Researcher: This site on the N-terminal domain of a PadR transcription regulator from Syntrophomonadaceae mixes charged and nonpolar side chains along exposed strands, flanked by helices. An antibody must cover the nonpolar patches while giving partners to the polar groups it takes out of water.

The target is: MIKNMLSGFVRLHILHHASLEPIYGVEMIEELRRHGYRVGAGTVYPVLHQMEEDGLLISEKVNVEGRIRIYYQITEKGRQVLNESKKWLGELVKEVLEEDDRT

The starting Fv is: VH: EVKLQQSGAELARPGTSVKLSCKASGYSFTNDVFQWIKQRPGQGLEWIGAVYVKTGATRFSQKFKGKATLTADKSSSTAYMQLSSLSSEDSAVYFCARRNILAEDEDERGKMYWGQGTSVTVSA VL: DIVMTQSQKFMSTSIGDRVSITCKASQNTPGPKAWYQQKPGQSPKLLIYSATTRNTGVPDRFIGSESGTDFTLTISNMQSEDLADYFCQQSFLWDLAFGAGTKLELK

Modelled complex:
Amino acid sequence: MIKNMLSGFVRLHILHHASLEPIYGVEMIEELRRHGYRVGAGTVYPVLHQMEEDGLLISEKVNVEGRIRIYYQITEKGRQVLNESKKWLGELVKEVLEEDDRT
Amino acid sequence: EVKLQQSGAELARPGTSVKLSCKASGYSFTNDVFQWIKQRPGQGLEWIGAVYVKTGATRFSQKFKGKATLTADKSSSTAYMQLSSLSSEDSAVYFCARRNILAEDEDERGKMYWGQGTSVTVSA
Amino acid sequence: DIVMTQSQKFMSTSIGDRVSITCKASQNTPGPKAWYQQKPGQSPKLLIYSATTRNTGVPDRFIGSESGTDFTLTISNMQSEDLADYFCQQSFLWDLAFGAGTKLELK
């Protein structure tokens, strides 16, 4: 249960950051950790790969200072999923966090 | 040796649609991205968008969202672009081009192969 | 969006001259940078990829260079067949950005 919820949050964060600018795996791990996720390469790279297979991301191999890095960028389908997820997130915040203050 | 053959010239009326094709031959390109580029007479090149053959995923220039629809057919190695709601501003030569953005060879990733272009003329 | 600016729309030159065409990017990305040659009625022809690497069959008088966001195509001994339009391009992932082009003309 909690693993599945955290995986959903991680995927949403990945879509969000990939929608702002292209990002590579190490950067994505660092960004997720900055937001409090306890993740590493063994968790993040399989998620990126699956999201690419699902057509939500695309990637390109880029030579940066002699090293090959794989950059990820959001697709049109990925942006549609992100926008729909933002709508659901807004409803969740409204009901779970804001309306629950009836206490 | 890599050949991109684009469909023939189009003459269209305003408000209609056209569908352009771009066929790759000489090899199979499941990891290819097909790019579409617009060039009006005497003007520069404008990026329209791209389609990834393997997944059908697309990206568009903001200017062309809603104007262009991009698809690909893996079995025929053919990419398609449909232009909708045509106006005189859409009169141009449209190029397709392709890259294998996941090729292991950096030189191959850095090269883009162009089709011959398709002329679209929109007149009342 | 990345904007590629070629400030010179036209350049007048003579056979044998050294010609430099410049292009400025609004930002530099780690993706490929290219220069294209285009003649009337033809597709763009790739001259330089990865900012400095000549494509197969391109004469060595064509020299690509970069410094930060400034990209330069130099023709060290201009020939009559070099009279054409020249475009800079930056690609990063699927997104392409083209300069508006520079047309080389004879004086």
């Amino acid at each position: 249960m909690i693993k599945n919820m955290l995986s959903g949050f991680v995927r949403l964060h990945i879509l969000h950051h990939a929608s702002l600018e292209p990002i590579y795996g190490v950067e994505m791990i660092e960004e997720l950790r900055r937001h409090g996720y306890r993740v590493g390469a063994g968790t993040v790279y399989p998620v990126l790969h699956q999201m690419e297979e699902d057509g939500l991301l695309i990637s390109e191999k880029v030579n940066v200072e002699g090293r090959i890095r794989i950059y990820y960028q959001i697709t049109e389908k990925g942006r549609q999923v992100l926008n729909e997820s933002k709508k659901w997130l807004g409803e969740l915040v409204k009901e779970v966090l804001e309306e629950d203050d009836r206490t | 040796e890599v050949k991109l053959q684009q469909s023939g010239a189009e003459l269209a009326r305003p408000g209609t649609s056209v569908k352009l094709s771009c066929k790759a031959s000489g090899y199979s390109f499941t990891n290819d991205v097909f790019q579409w580029i617009k060039q009006r007479p005497g003007q520069g090149l404008e990026w329209i968008g791209a389609v990834y053959v393997k997944t059908g995923a697309t990206r568009f220039s903001q200017k062309f969202k809603g104007k262009a629809t991009l698809t690909a057919d893996k079995s025929s190695s053919t990419a398609y672009m449909q232009l909708s709601s045509l106006s005189s501003e859409d009169s141009a030569v449209y190029f397709c081009a392709r890259r294998n953005i996941l090729a292991e060879d950096e030189d191959e990733r850095g090269k883009m192969y162009w089709g011959q272009g398709t002329s679209v003329t929109v007149s009342a | 969006d990345i904007v590629m600016t070629q400030s010179q729309k036209f350049m007048s030159t003579s056979i044998g001259d050294r010609v430099s065409i410049t292009c400025k990017a609004s930002q530099n990305t780690p993706g490929p940078k290219a220069w294209y040659q285009q003649k009337p009625g033809q597709s763009p022809k790739l001259l330089i990829y990865s900012a400095t690497t000549r494509n197969t069959g391109v004469p060595d008088r064509f020299i690509g260079s970069e410094s930060g966001t400034d990209f330069t195509l130099t023709i060290s001994n201009m020939q009559s067949e070099d009279l054409a339009d020249y475009f800079c391009q930056q690609s990063f992932l699927w997104d392409l950005a083209f300069g508006a082009g520079t047309k080389l003309e004879l004086k």

Modeller: Every structure and outcome here is a computed prediction, not a measurement. Residues are numbered sequentially along each chain, without an antibody numbering scheme.

Researcher: Heavy-chain R109, in CDR-H3, lies against target K61 and hydrogen-bonds to its backbone. What does R109D do?

Modeller: It is a large predicted loss, so the starting design remains the parent. No reliable pose emerges from which to read contacts. Aspartate probably lacks the reach, and it brings negative charge near target E60.

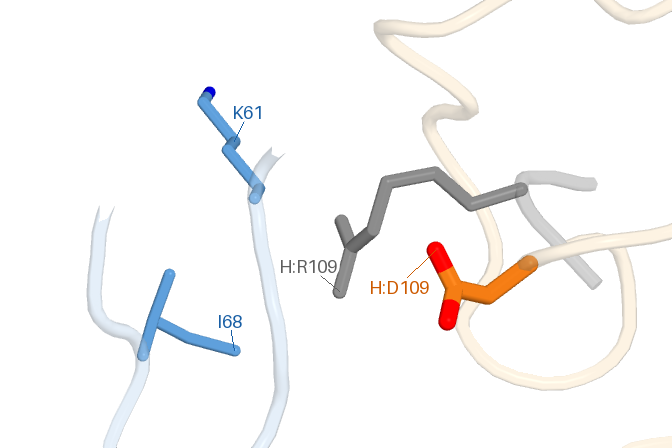
Heavy-chain R109D is overlaid on the parent's pose near target K61 and I68, with the old side chain gray, the new one orange and target residues blue. In every panel, a dashed line is a polar contact in that particular model; the text goes by what most predictions agree on, which may be fewer bonds.

Researcher: In the same loop, heavy-chain I101 rests on target E60. What about I101A?

Modeller: This design is more likely to bind, by the model, and becomes the parent. Alanine still touches target E60 and adds a backbone-to-backbone hydrogen bond with K61. Heavy-chain L102 now meets target S59 and E60, and heavy-chain R59 meets target I58. The smaller side chain may let the loop settle closer to the strand.

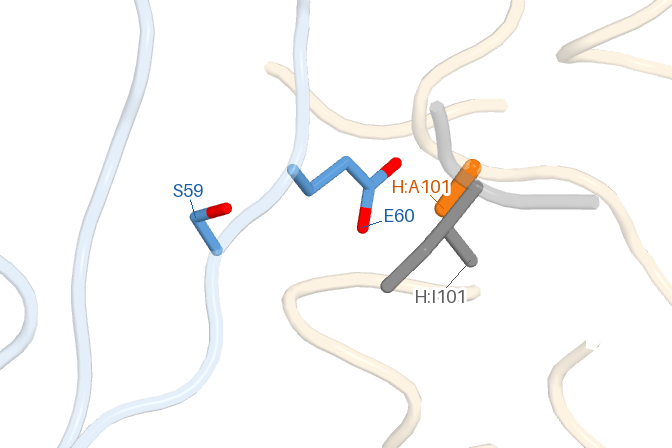
Heavy-chain I101A is shown with target S59 and E60.

Researcher: Light-chain L93, in CDR-L3, touches target P22, I58, S59, E60, Y71, Y72 and Q73, and its backbone hydrogen-bonds to E60. How does L93F fare?

Modeller: It is predicted to diminish binding. Phenylalanine reaches target V62 but gives up I58, S59, Y72 and the hydrogen bond, while light-chain F92 leaves target Y71. The rigid ring seems to fit this surface less well than leucine.

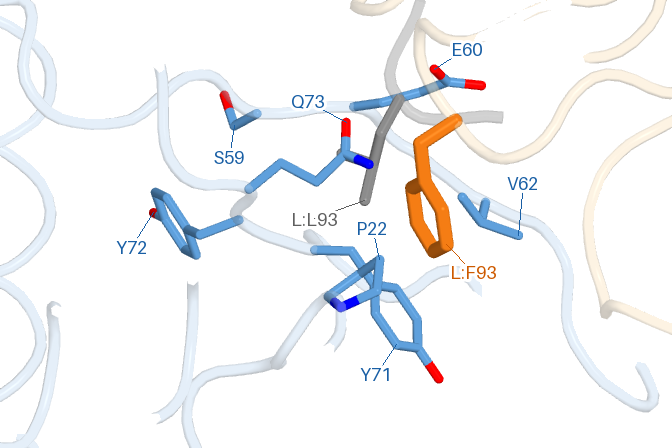
Light-chain L93F is shown with target P22, E60, V62, Y71 and Q73.

Researcher: Heavy-chain T55, in CDR-H2, sits against target E53. What follows from T55A?

Modeller: A predicted loss. Alanine only grazes target E52, E53 and G55, so it is probably too small to maintain threonine's contact with the helix.

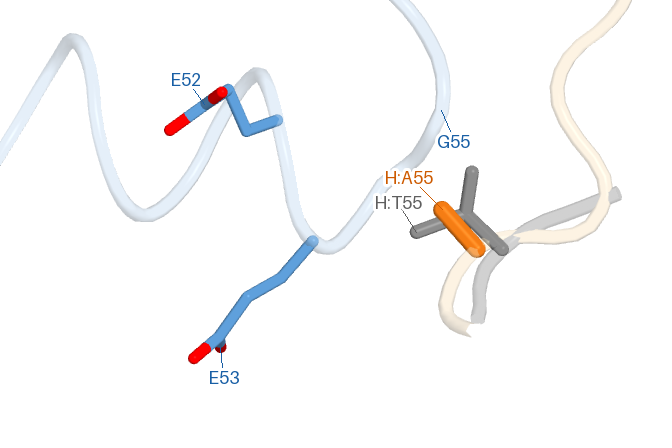
Heavy-chain T55A is shown with target E52, E53 and G55.

Researcher: Heavy-chain A101 touches target E60 and shares a backbone hydrogen bond with K61. What happens with A101W?

Modeller: The design is far less likely to bind, by the model, and has no dependable pose. With alanine favored over both isoleucine and tryptophan, space here appears limited. Alanine stays.

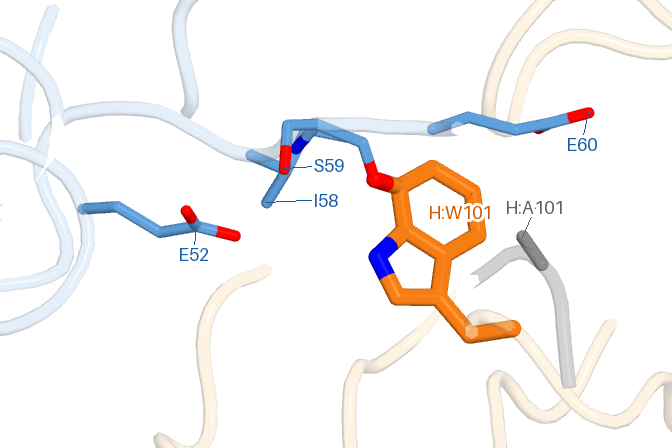
Heavy-chain A101W is shown with target E52, I58, S59 and E60.

Researcher: Heavy-chain R109 still rests on target K61 and bonds to its backbone. What about R109Y?

Modeller: Predicted binding is about the same, and the parent keeps arginine. Tyrosine instead lies against target E60 and hydrogen-bonds to it, and light-chain F92 also reaches E60. These gains may offset the contacts that heavy-chain T55, R59 and A101 lose: packing with target E53 and hydrogen bonds to Q73 and K61, respectively.

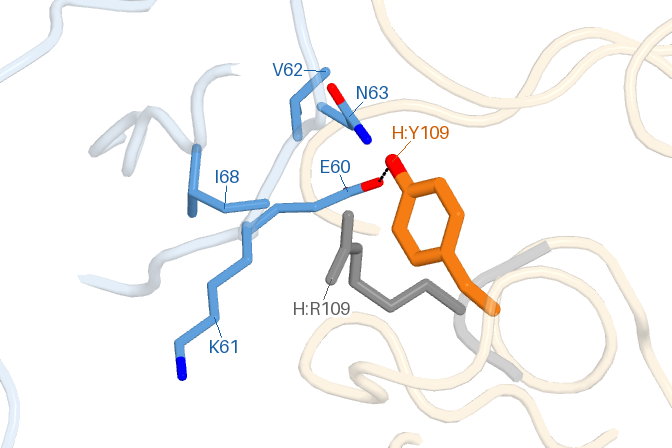
Heavy-chain R109Y is shown with target E60, K61, V62, N63 and I68.

Researcher: Heavy-chain R99, in CDR-H3, forms a salt bridge with target E60. What does R99N do?

Modeller: The mutation is predicted to diminish binding. Asparagine finds no lasting partner on the target, and heavy-chain T55 and A57 lose touch with target E53 and G55. Engaging E60 from here likely takes arginine's length and charge.

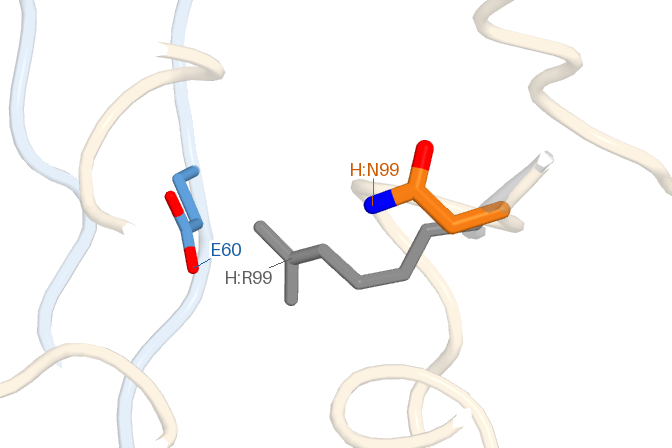
Heavy-chain R99N is shown with target E60.

Researcher: And heavy-chain R109Q, where arginine has both packing and a hydrogen bond with target K61?

Modeller: That is a predicted loss. Glutamine keeps the bond but not the packing. Heavy-chain T55 and A57 come away from target E53 and G55, and heavy-chain R59 loses its bond to target Q73. Together with aspartate and tyrosine, this suggests that the position needs enough bulk to lie against the strand.

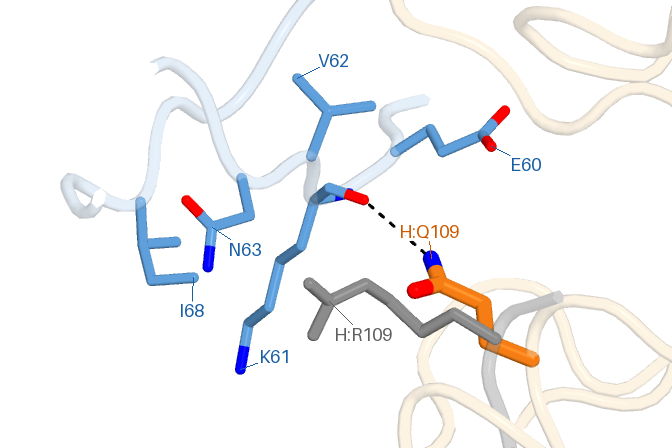
Heavy-chain R109Q is shown with target E60, K61, V62, N63 and I68.

Researcher: Heavy-chain L102, in CDR-H3, lies along target S59, E60 and K61. How does L102D compare?

Modeller: There is little predicted change, so the parent stands. Aspartate makes no consistent contact, and the hydrogen bonds from heavy-chain R59 and A101 to target Q73 and K61 disappear. The contacts do not explain why this is tolerated.

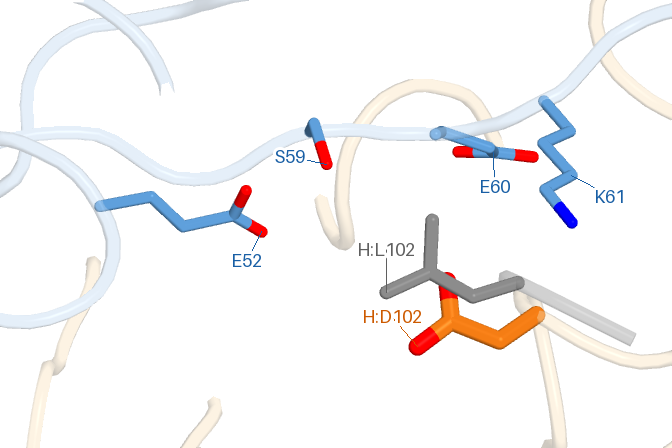
Heavy-chain L102D is shown with target E52, S59, E60 and K61.

Researcher: What about heavy-chain L102K, replacing that same leucine along the strand?

Modeller: It is predicted to boost binding and is carried forward. Lysine forms a salt bridge with target E52 and hydrogen-bonds to the side chain and backbone of S59. These polar partners apparently outweigh losing the bond from heavy-chain A101 to target K61 and the contact of light-chain L93 with target Y72.

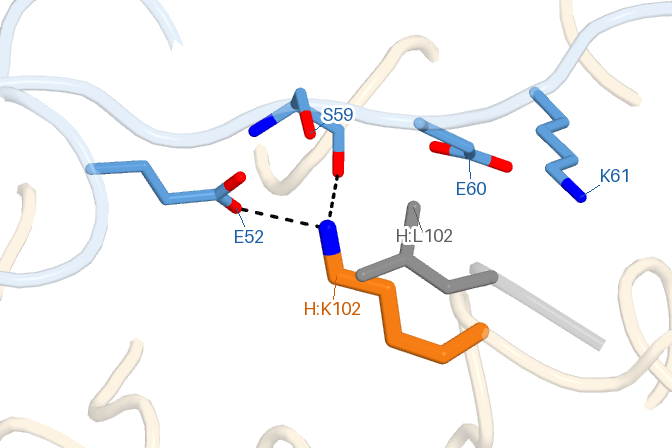
Heavy-chain L102K is shown with target E52, S59, E60 and K61.

Researcher: Light-chain W94, in CDR-L3, leans on target I58. What comes of W94L?

Modeller: A predicted gain, making this the new parent. Leucine still covers target I58, and its backbone hydrogen-bonds to Q73. Light-chain D95 also bonds to target Q73, while heavy-chain R59 stops doing so. Heavy-chain Y52 meets target I58 as light-chain L93 leaves it. A smaller nonpolar residue may let both chains fit better around this patch.

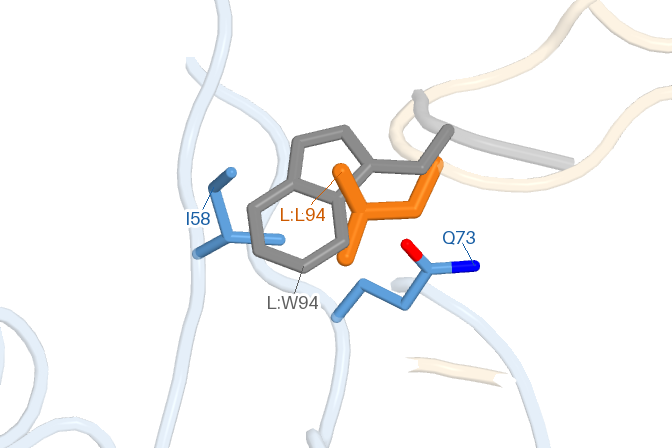
Light-chain W94L is shown with target I58 and Q73.

Researcher: Heavy-chain V33, in CDR-H1, only brushes target I58. What does V33P do?

Modeller: It is predicted to diminish binding sharply. Proline has no stable target contact, though the backbone of light-chain L93 regains a bond to target E60. These small shifts do not account for the result. Proline might distort the antibody's own loop, since it restricts the backbone and lacks an amide hydrogen.

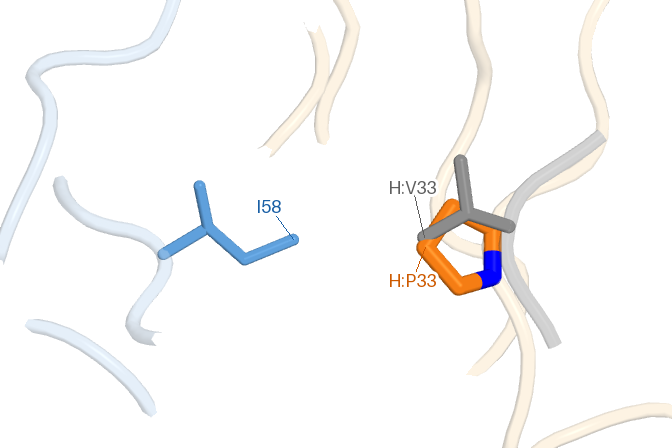
Heavy-chain V33P is shown with target I58.

Researcher: Heavy-chain E104, in CDR-H3, makes a salt bridge with target K61. How does E104Q fare?

Modeller: The design is about as likely to bind, by the model, and glutamate stays. Glutamine holds no regular contact with the target, which suggests that this bridge contributes little, perhaps because water competes for both charges.

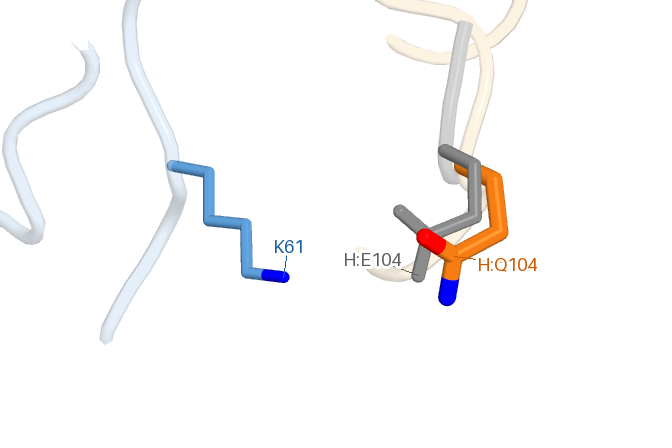
Heavy-chain E104Q is shown with target K61.

Researcher: Back at heavy-chain V33, with its faint contact to target I58, what about V33I?

Modeller: Predicted binding is essentially unchanged, and so valine stays. Isoleucine likewise just skims target I58. Heavy-chain T55 regains target E53 and light-chain L93 regains target I58 and its bond to E60, but light-chain P30 loses target V64. Either branched side chain seems to support the loop.

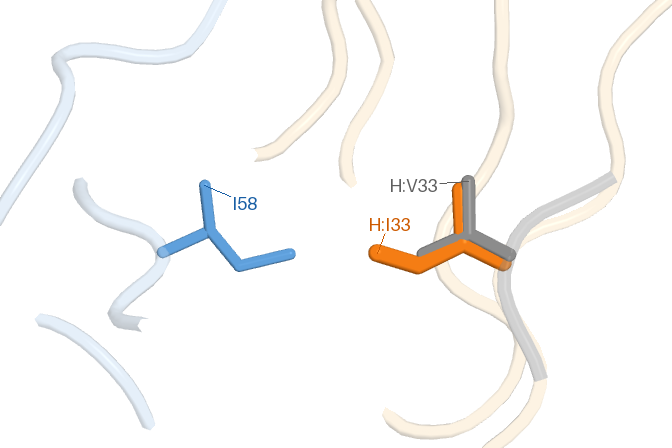
Heavy-chain V33I is shown with target I58.

Researcher: Heavy-chain K102 pairs with target E52 and bonds to both the side chain and backbone of S59. What does K102R do?

Modeller: It leaves the design less likely to bind, by the model. Arginine keeps the salt bridge and the side-chain bond but misses the S59 backbone. Heavy-chain K65 also loses its salt bridge with target E76, and light-chain P30 leaves target V64. Lysine's compact charged tip probably fits better than arginine's broad one.

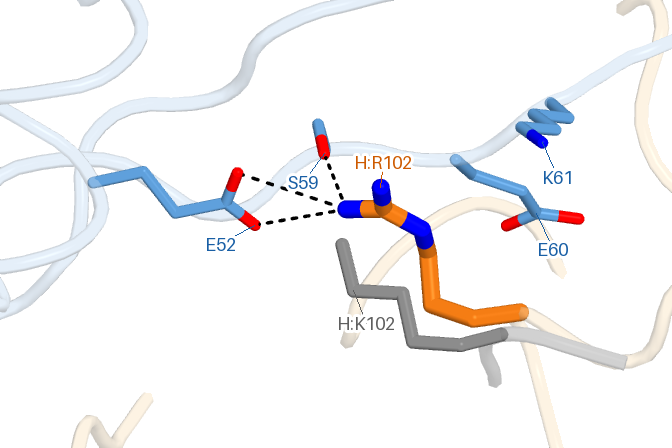
Heavy-chain K102R is shown with target E52, S59, E60 and K61.

Researcher: Which design comes out best overall?

Modeller: The one carrying heavy-chain I101A+L102K and light-chain W94L. It is far more likely to bind than the start, by the model, and its interface is predicted with confidence.

Its sequence is: VH: EVKLQQSGAELARPGTSVKLSCKASGYSFTNDVFQWIKQRPGQGLEWIGAVYVKTGATRFSQKFKGKATLTADKSSSTAYMQLSSLSSEDSAVYFCARRNAKAEDEDERGKMYWGQGTSVTVSA VL: DIVMTQSQKFMSTSIGDRVSITCKASQNTPGPKAWYQQKPGQSPKLLIYSATTRNTGVPDRFIGSESGTDFTLTISNMQSEDLADYFCQQSFLLDLAFGAGTKLELK

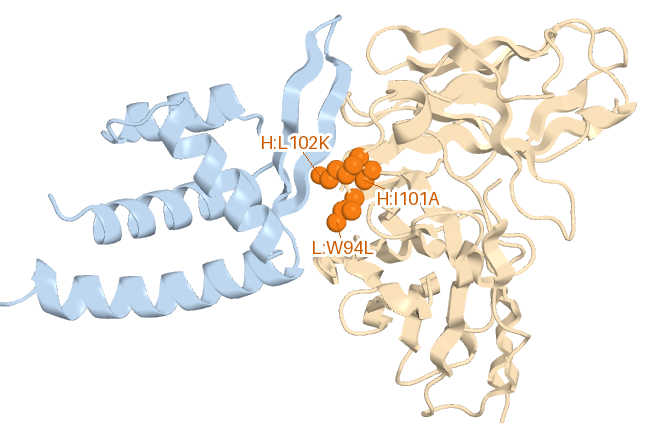
The whole final complex is shown with the target pale blue, the binder pale orange and the side chains that differ from the start as orange spheres.

Researcher: What does this target want from a binder?

Modeller: The predictions favor a CDR-H3 fitted closely to the target's strand. On the heavy chain, that means arginine at 99 for target E60, a small residue at 101, lysine at 102 for target E52 and S59, and a large hydrogen-bonding residue, arginine or tyrosine, at 109. On the light chain, they favor leucine over the aromatics tried at 93 and 94, covering target P22, Y71 and I58, with hydrogen bonds to Q73 alongside. Around this core, light-chain P30 and F92 cover target V62 and Y71, while heavy-chain residues 57 to 60 and K65 meet target Q73 through E76.

The predictions disfavor heavy-chain proline at 33, alanine at 55, asparagine at 99, bulk at 101, arginine in place of lysine at 102, and aspartate or glutamine at 109. Reach and shape appear to matter alongside charge, since the salt bridge from heavy-chain E104 can go with little predicted effect.